Student: This site poses a split chemical problem. The target's surface has a greasy stretch (M44, I47, L63, F67), charged residues around it (E38, K50, R55) and a polar end at H42 and S43, where loop backbone is also exposed. One small protein has to satisfy all of that. The target is an acyl carrier protein from Actinomycetes, and the binder is a 66-residue minibinder.
Target sequence: MSERVPTSTRDEVRQRILDWLGEELGDPHITGADNFLELGGHSMMAIELKTRIAREYGLSIGLADLFQRSISVAVARAEDGKATV
Starting binder: PPSPEEREALKRDMRALIDFLPRLAPIPEDMVDAARRLVDAGREDEAGGLLYRMTQRVREARAARQ

Predicted complex (target, then binder):
Amino acid sequence: MSERVPTSTRDEVRQRILDWLGEELGDPHITGADNFLELGGHSMMAIELKTRIAREYGLSIGLADLFQRSISVAVARAEDGKATV
Amino acid sequence: PPSPEEREALKRDMRALIDFLPRLAPIPEDMVDAARRLVDAGREDEAGGLLYRMTQRVREARAARQ
């Protein structure tokens, strides 16, 4: 088992989030430099996003980071949830 | 339907946001308290509605500061 989440996985997560937000908000020009709250994101979207990313990729995105920072920074700061074995 | 573990994680995240959003903008304490009580009572759909309104207040406060 890898001791860290690969950078390519974080790139995949960022793009997954941008795709979701683009569809939900009707904005095909969203980038990782944008902030979730300024794009029109709301609390329940944030929780769903966090839940899905944790389940699919094993990354825990901070809800505070999502509200206060760019999407790229929030993904970069996300902690992996892998168990020690 | 969500498992008990998934439901507890949802409630934990909702509580975290209810406690966090007032740090970004003034939100009436009775609204925060009501949202927290709804989560504790297992009424997450109703708490979600209050979280939506709390987020709108944050947006309004940010726009007023521009």

Tutor: Carrier proteins of this family hold their cargo on an arm attached to a conserved serine, here S43. The binder covers that region with its first and third helices. Keep in mind that the structures and the effects on binding all come from computation; they are reasonable guesses from a prediction model, and nobody has measured them.

Student: Start with helix 1. E6 forms a salt bridge with the target's R55, while M14 only grazes M44 and I47. Before I put E6G+M14L on the order sheet, tell me: does it hurt binding to the target?

Tutor: Yes, binding is predicted to suffer, so the starting design stays. L14 now rests against I47, but G6 has no lasting contact. Losing the charge pair with R55 probably costs more than the leucine returns, though the two changes were made together.

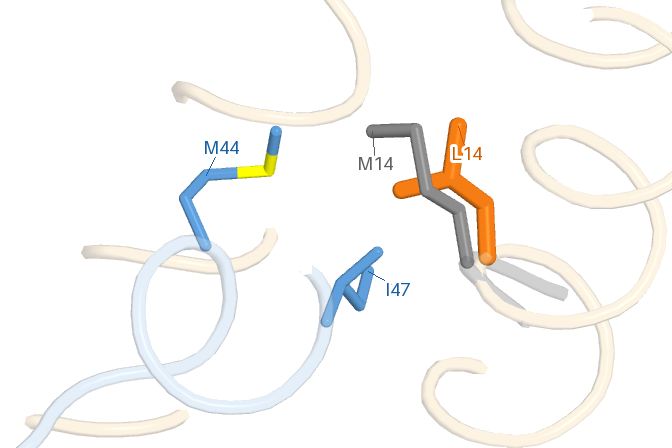
M14L in the binder, with the old side chain in gray, the new one in orange and the target's M44 and I47 in blue. The close-ups each come from a single predicted structure, whose polar contacts are dashed; the discussion ignores those that don't recur across predictions.

Student: Next, L10M+L24M, also on helix 1. L10 sits against I47 and L24 against Q68. How does the pair change affinity for the target?

Tutor: It probably raises it, by the model's estimate, so both methionines are carried forward. M24 now reaches F67 as well as Q68. M10 touches M44 and I47 only lightly, the unchanged M14 settles against M44, and D13 loses a salt bridge with K50. A plausible reason is that long, flexible methionines follow this uneven greasy surface well.

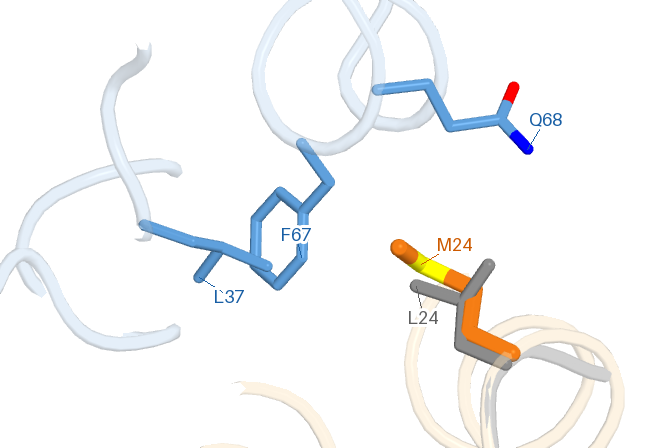
L24M in the binder, beside the target's L37, F67 and Q68.

Student: Now helix 3. T55 hydrogen-bonds to S43, and R62 forms a salt bridge with E38. How is the thermodynamic favourability of binding affected by T55F+R62Q?

Tutor: It goes down sharply in the prediction, and the best design so far is kept. F55 does gain a broad contact with L37, G41, H42, S43 and F67. But Q62 only brushes L37, and the binder's R59 loses its hydrogen bond to the backbone of L37. Perhaps the bulky ring disturbs its surroundings; the loss of R62's charge may matter too.

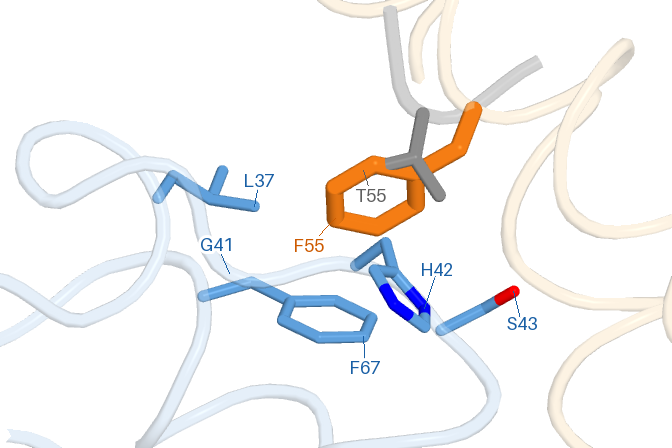
T55F in the binder, with the target's L37, G41, H42, S43 and F67.

Student: What about F20I+L51H? F20, on helix 1, lies against A64 and Q68; L51, on helix 3, lies against S43. Does the binder become less sticky toward the target?

Tutor: Yes, much less sticky, as modelled, so neither change is kept. I20 holds A64 but loses Q68. H51 stays against S43 and even adds a hydrogen bond to it. That extra bond evidently doesn't rescue the design, and the smaller side chain at 20 may be part of the loss.

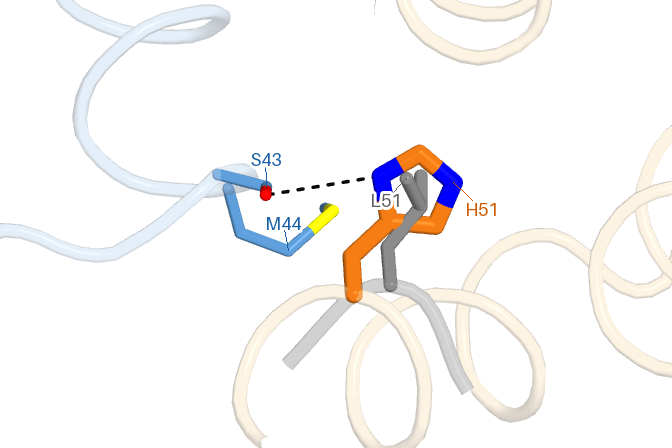
L51H in the binder, near the target's S43 and M44.

Student: Position 20 again, with position 62: F20L+R62M. F20 still touches A64 and Q68, and R62 still pairs with E38. Is this variant worse at binding than the best design so far?

Tutor: No, it's predicted to be better, and both changes are carried forward. L20 meets A64 and F67, while M62 lies along L37 and E38. The salt bridge is gone, so greasy contact with L37 may be worth more here than the charge pair. The model doesn't say how much each change contributes.

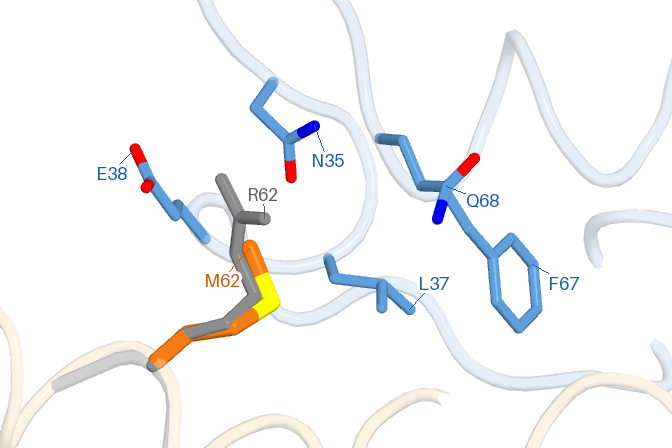
R62M in the binder, with the target's N35, L37, E38, F67 and Q68.

Student: Then E6A+M24L. E6 holds its salt bridge with R55, and M24 covers F67 and Q68. Does this one hurt binding?

Tutor: Yes, the model expects weaker binding, and the best design so far stands. L24 keeps the same two neighbours, whereas A6 has no steady partner. The lost charge pair is the likelier cause, although a subtler cost of the leucine can't be excluded.

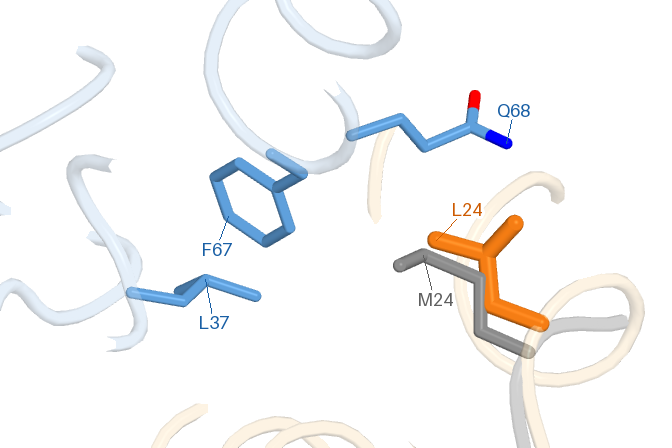
M24L in the binder, beside the target's L37, F67 and Q68.

Student: Now two changes that add acids: L21E+Y52D. L21, on helix 1, touches F67, and Y52, on helix 3, touches H42. How do they change affinity?

Tutor: They probably raise it, according to the prediction, and both are carried forward. E21 stays against F67 and gains a hydrogen bond to S43. D52 bonds to H42 and to the backbone of S43 and M44, while also touching H42 and M44. The neighbouring T55 now rests on H42. Small or flexible acids seem to suit this polar end, where there are hydrogen bonds to be made.

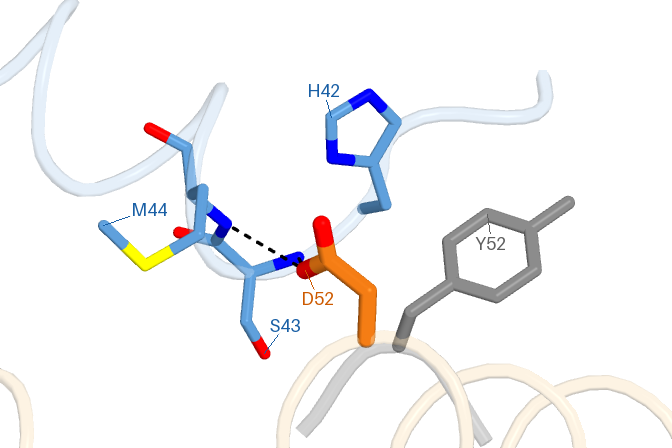
Y52D in the binder, with the target's H42, S43 and M44.

Student: Back to position 6, with 14: E6M+M14I. E6 still pairs with R55, and M14 now sits against M44 and I47. What happens to the favourability of binding?

Tutor: It goes down a long way in the prediction, so the best design so far is unchanged. The model can't place this variant reliably, so there are no new contacts to interpret. One can only note that the change removes a negative charge that faced an arginine.

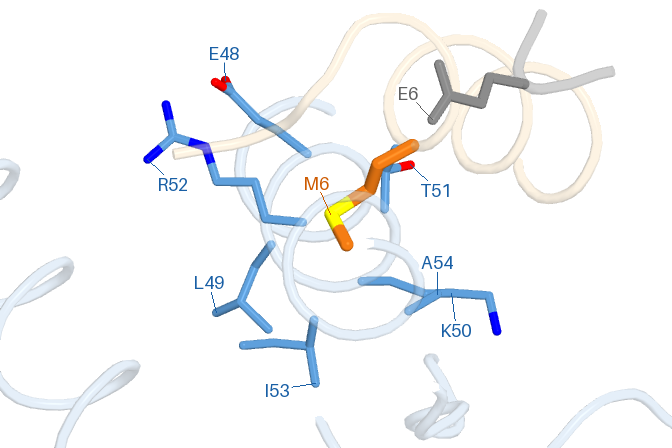
E6M laid onto the earlier design's pose, near the target's E48, L49, K50, T51, R52, I53 and A54.

Student: Consider E21S+T55Q. E21 bonds to S43 and touches F67. T55 also bonds to S43 and rests on H42 and F67. Would the binder be less sticky?

Tutor: Yes, far less sticky by prediction, and both changes are dropped. S21 scarcely reaches F67 and loses the bond to S43. Q55 spreads over L37, H42, S43 and F67 and bonds to the backbone of S43, and L20 gains F67. But D52 loses its contacts with H42 and its bond to the backbone of M44. The longer glutamine may crowd D52, though the change at 21 could contribute.

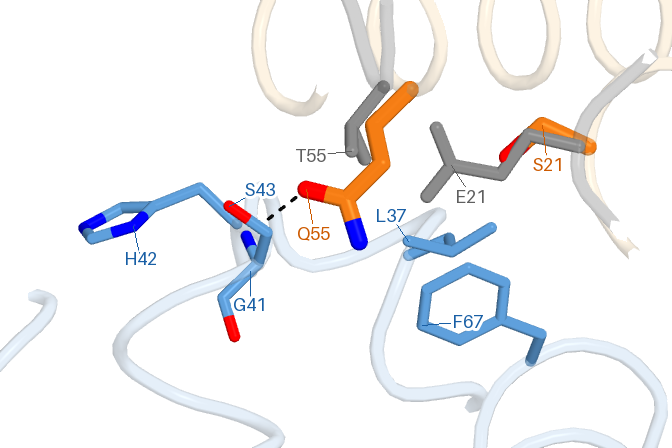
E21S and T55Q in the binder, with the target's L37, G41, H42, S43 and F67.

Student: Take M10W+D52Y. M10 lies on I47, and D52 has its bonds to H42 and to the backbone of S43 and M44. Is this variant worse than the best design so far?

Tutor: Yes, worse in the model's ranking, so it isn't adopted. W10 still covers I47, but Y52 merely rests on H42, and E21 and T55 both lose their bonds to S43. The likely reason is the loss of the aspartate's hydrogen bonds, with the tryptophan's share unknown.

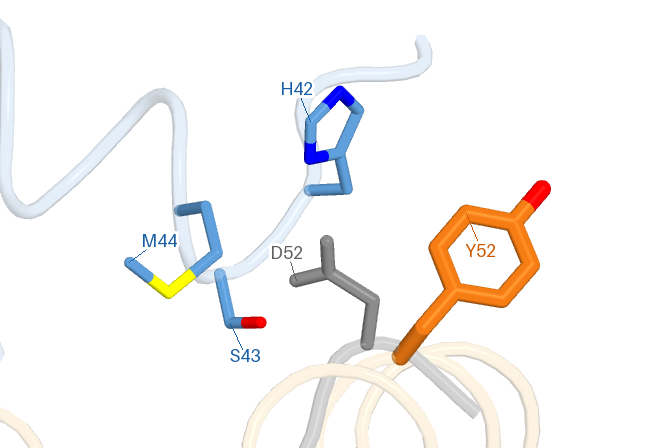
D52Y in the binder, with the target's H42, S43 and M44.

Student: Next is M10Y+R59L. M10 lies on I47. R59, on helix 3, bonds to the backbone of L37 and G41 and lies against G40. Does binding suffer?

Tutor: Yes, and the predicted drop is large, so the best design so far stays. Y10 touches both M44 and I47, but L59 touches only L37. Leucine's side chain can't hydrogen-bond to that exposed loop backbone, which probably explains much of the loss.

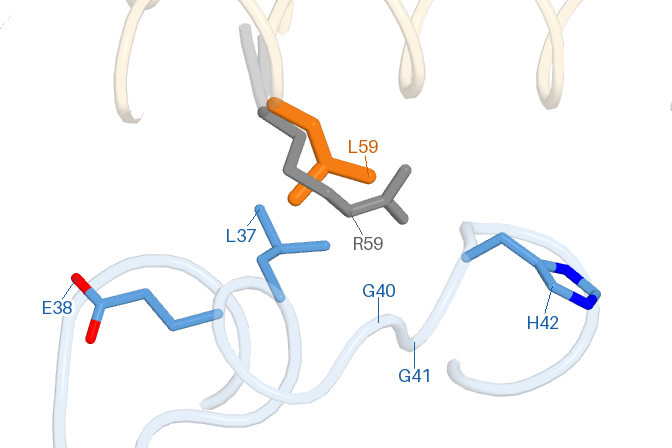
R59L in the binder, with the target's L37, E38, G40, G41 and H42.

Student: And E6G+L17Y? E6 pairs with R55, while L17, in the middle of helix 1, nestles among S43, I47, L63 and F67. How does affinity change?

Tutor: It probably falls a long way, as computed, and neither change is kept. G6 loses its partner again. Y17 keeps all of leucine's neighbours, adds A46 and bonds to the backbone of S43. More contact doesn't mean a better fit: the larger ring may strain a snug spot, on top of the lost charge pair.

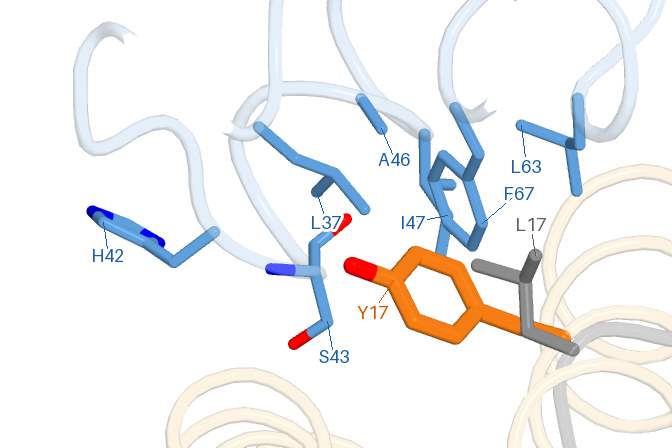
L17Y in the binder, with the target's L37, H42, S43, A46, I47, L63 and F67.

Student: Suppose position 17 shrinks while its neighbour grows: L17S+L20F. L17 has the same four neighbours, and L20 touches A64. Where does favourability go?

Tutor: Down, the model predicts, so the best design so far holds. S17 only skims I47 and L63. F20 reaches L63, A64 and F67, and M10 picks up T51. The phenylalanine apparently can't make up for the greasy contact lost at 17.

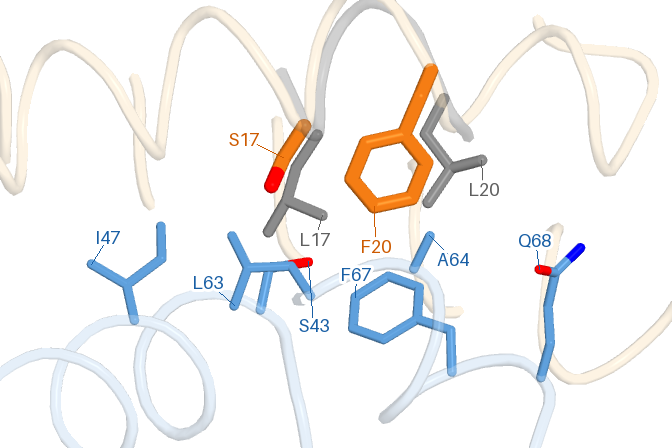
L17S and L20F in the binder, with the target's S43, I47, L63, A64, F67 and Q68.

Student: What if charge goes in at both places, with E6K+L17E? E6 pairs with R55, and L17 sits in its greasy pocket. Less sticky?

Tutor: Yes, far less sticky by prediction, and the variant is set aside. The model finds no dependable placement for it, so contacts can't explain the result. Still, a lysine facing an arginine and a charge among greasy residues are both poor matches.

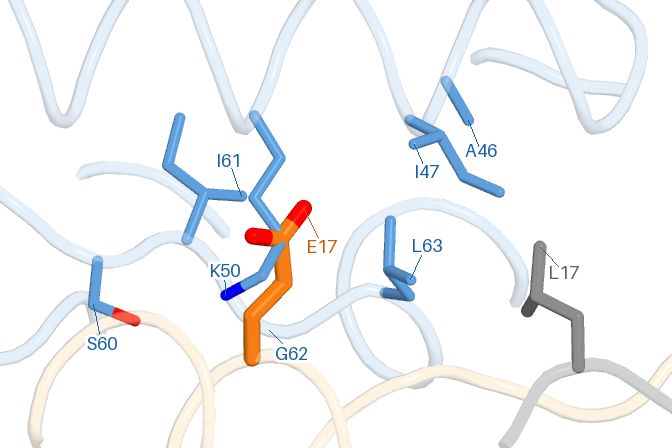
L17E laid onto the earlier design's pose, near the target's A46, I47, K50, S60, I61, G62 and L63.

Student: Then M14L+L51K. M14 covers M44 and I47, and L51 lies against S43. Is it worse than the best design so far?

Tutor: Yes, much worse in the prediction, and neither change is kept. Again the model can't settle on a pose, so the contacts offer no explanation. Putting a charged lysine where a greasy leucine sat is the more drastic of the two changes.

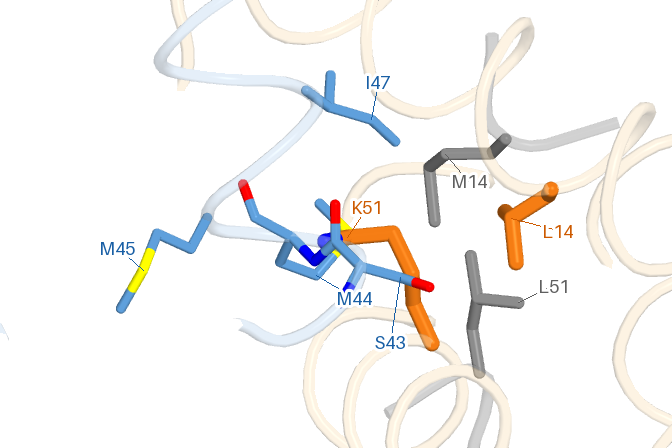
M14L and L51K laid onto the earlier design's pose, near the target's S43, M44, M45 and I47.

Student: Now D13E+R59M. D13, on helix 1, touches I47, K50 and L63, and R59 holds the loop backbone. Does this hurt binding?

Tutor: Yes, severely, the model suggests, so the best design so far remains. E13 loses L63, and M59 touches L37 and E38 without the backbone bonds. D52 gains bonds to S43, but E21 and L51 lose their contacts with S43, and M10 moves from I47 to M44. Losing the arginine's hydrogen bonds is the likeliest cause.

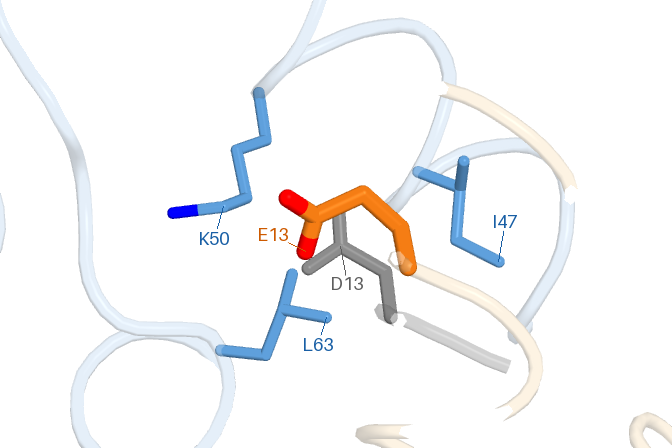
D13E in the binder, with the target's I47, K50 and L63.

Student: So which design comes out on top?

Tutor: The one that came out of L21E+Y52D. It carries L10M, F20L, L21E, L24M, Y52D and R62M, and is predicted to bind far better than the start, with a confidently modelled interface.
Final binder: PPSPEEREAMKRDMRALIDLEPRMAPIPEDMVDAARRLVDAGREDEAGGLLDRMTQRVREAMAARQ

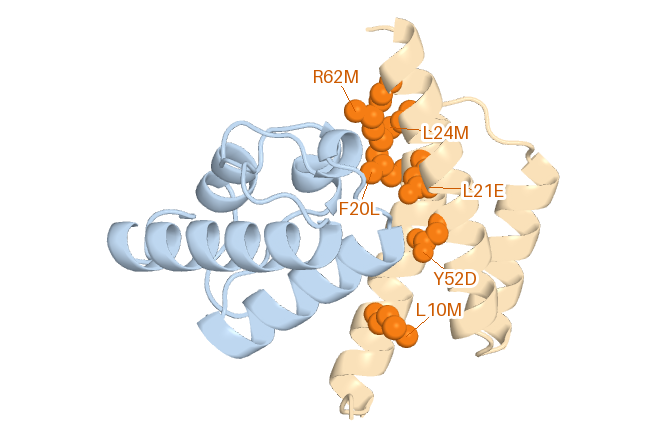
The whole final complex, with the target in pale blue, the binder in pale orange and the side chains that differ from the start as orange spheres.

Student: What, then, does this target want from a binder?

Tutor: The predictions favor matching each region with its own chemistry. Along helix 1, keep a greasy core. Leucine at 17 is the centrepiece, since tyrosine, serine and glutamate there all appear in losing designs. Methionines at 10, 14 and 24 and leucine at 20 suit the surface around it. At 6, keep the glutamate facing R55: glycine, alanine, methionine and lysine all appear in weaker designs, though always beside another change.

Student: And the polar end?

Tutor: There, favor side chains that hydrogen-bond without bulk: glutamate at 21, aspartate at 52 and threonine at 55. Keep arginine at 59 for the loop backbone, because leucine and methionine both lose those bonds. Leucine at 51 looks better than histidine or lysine, and methionine at 62 can replace a salt bridge. Avoid charge in the greasy core, large side chains at 55, and judging a change by how much it touches. Since every step pairs two changes, treat each single-position lesson as likely, not proven.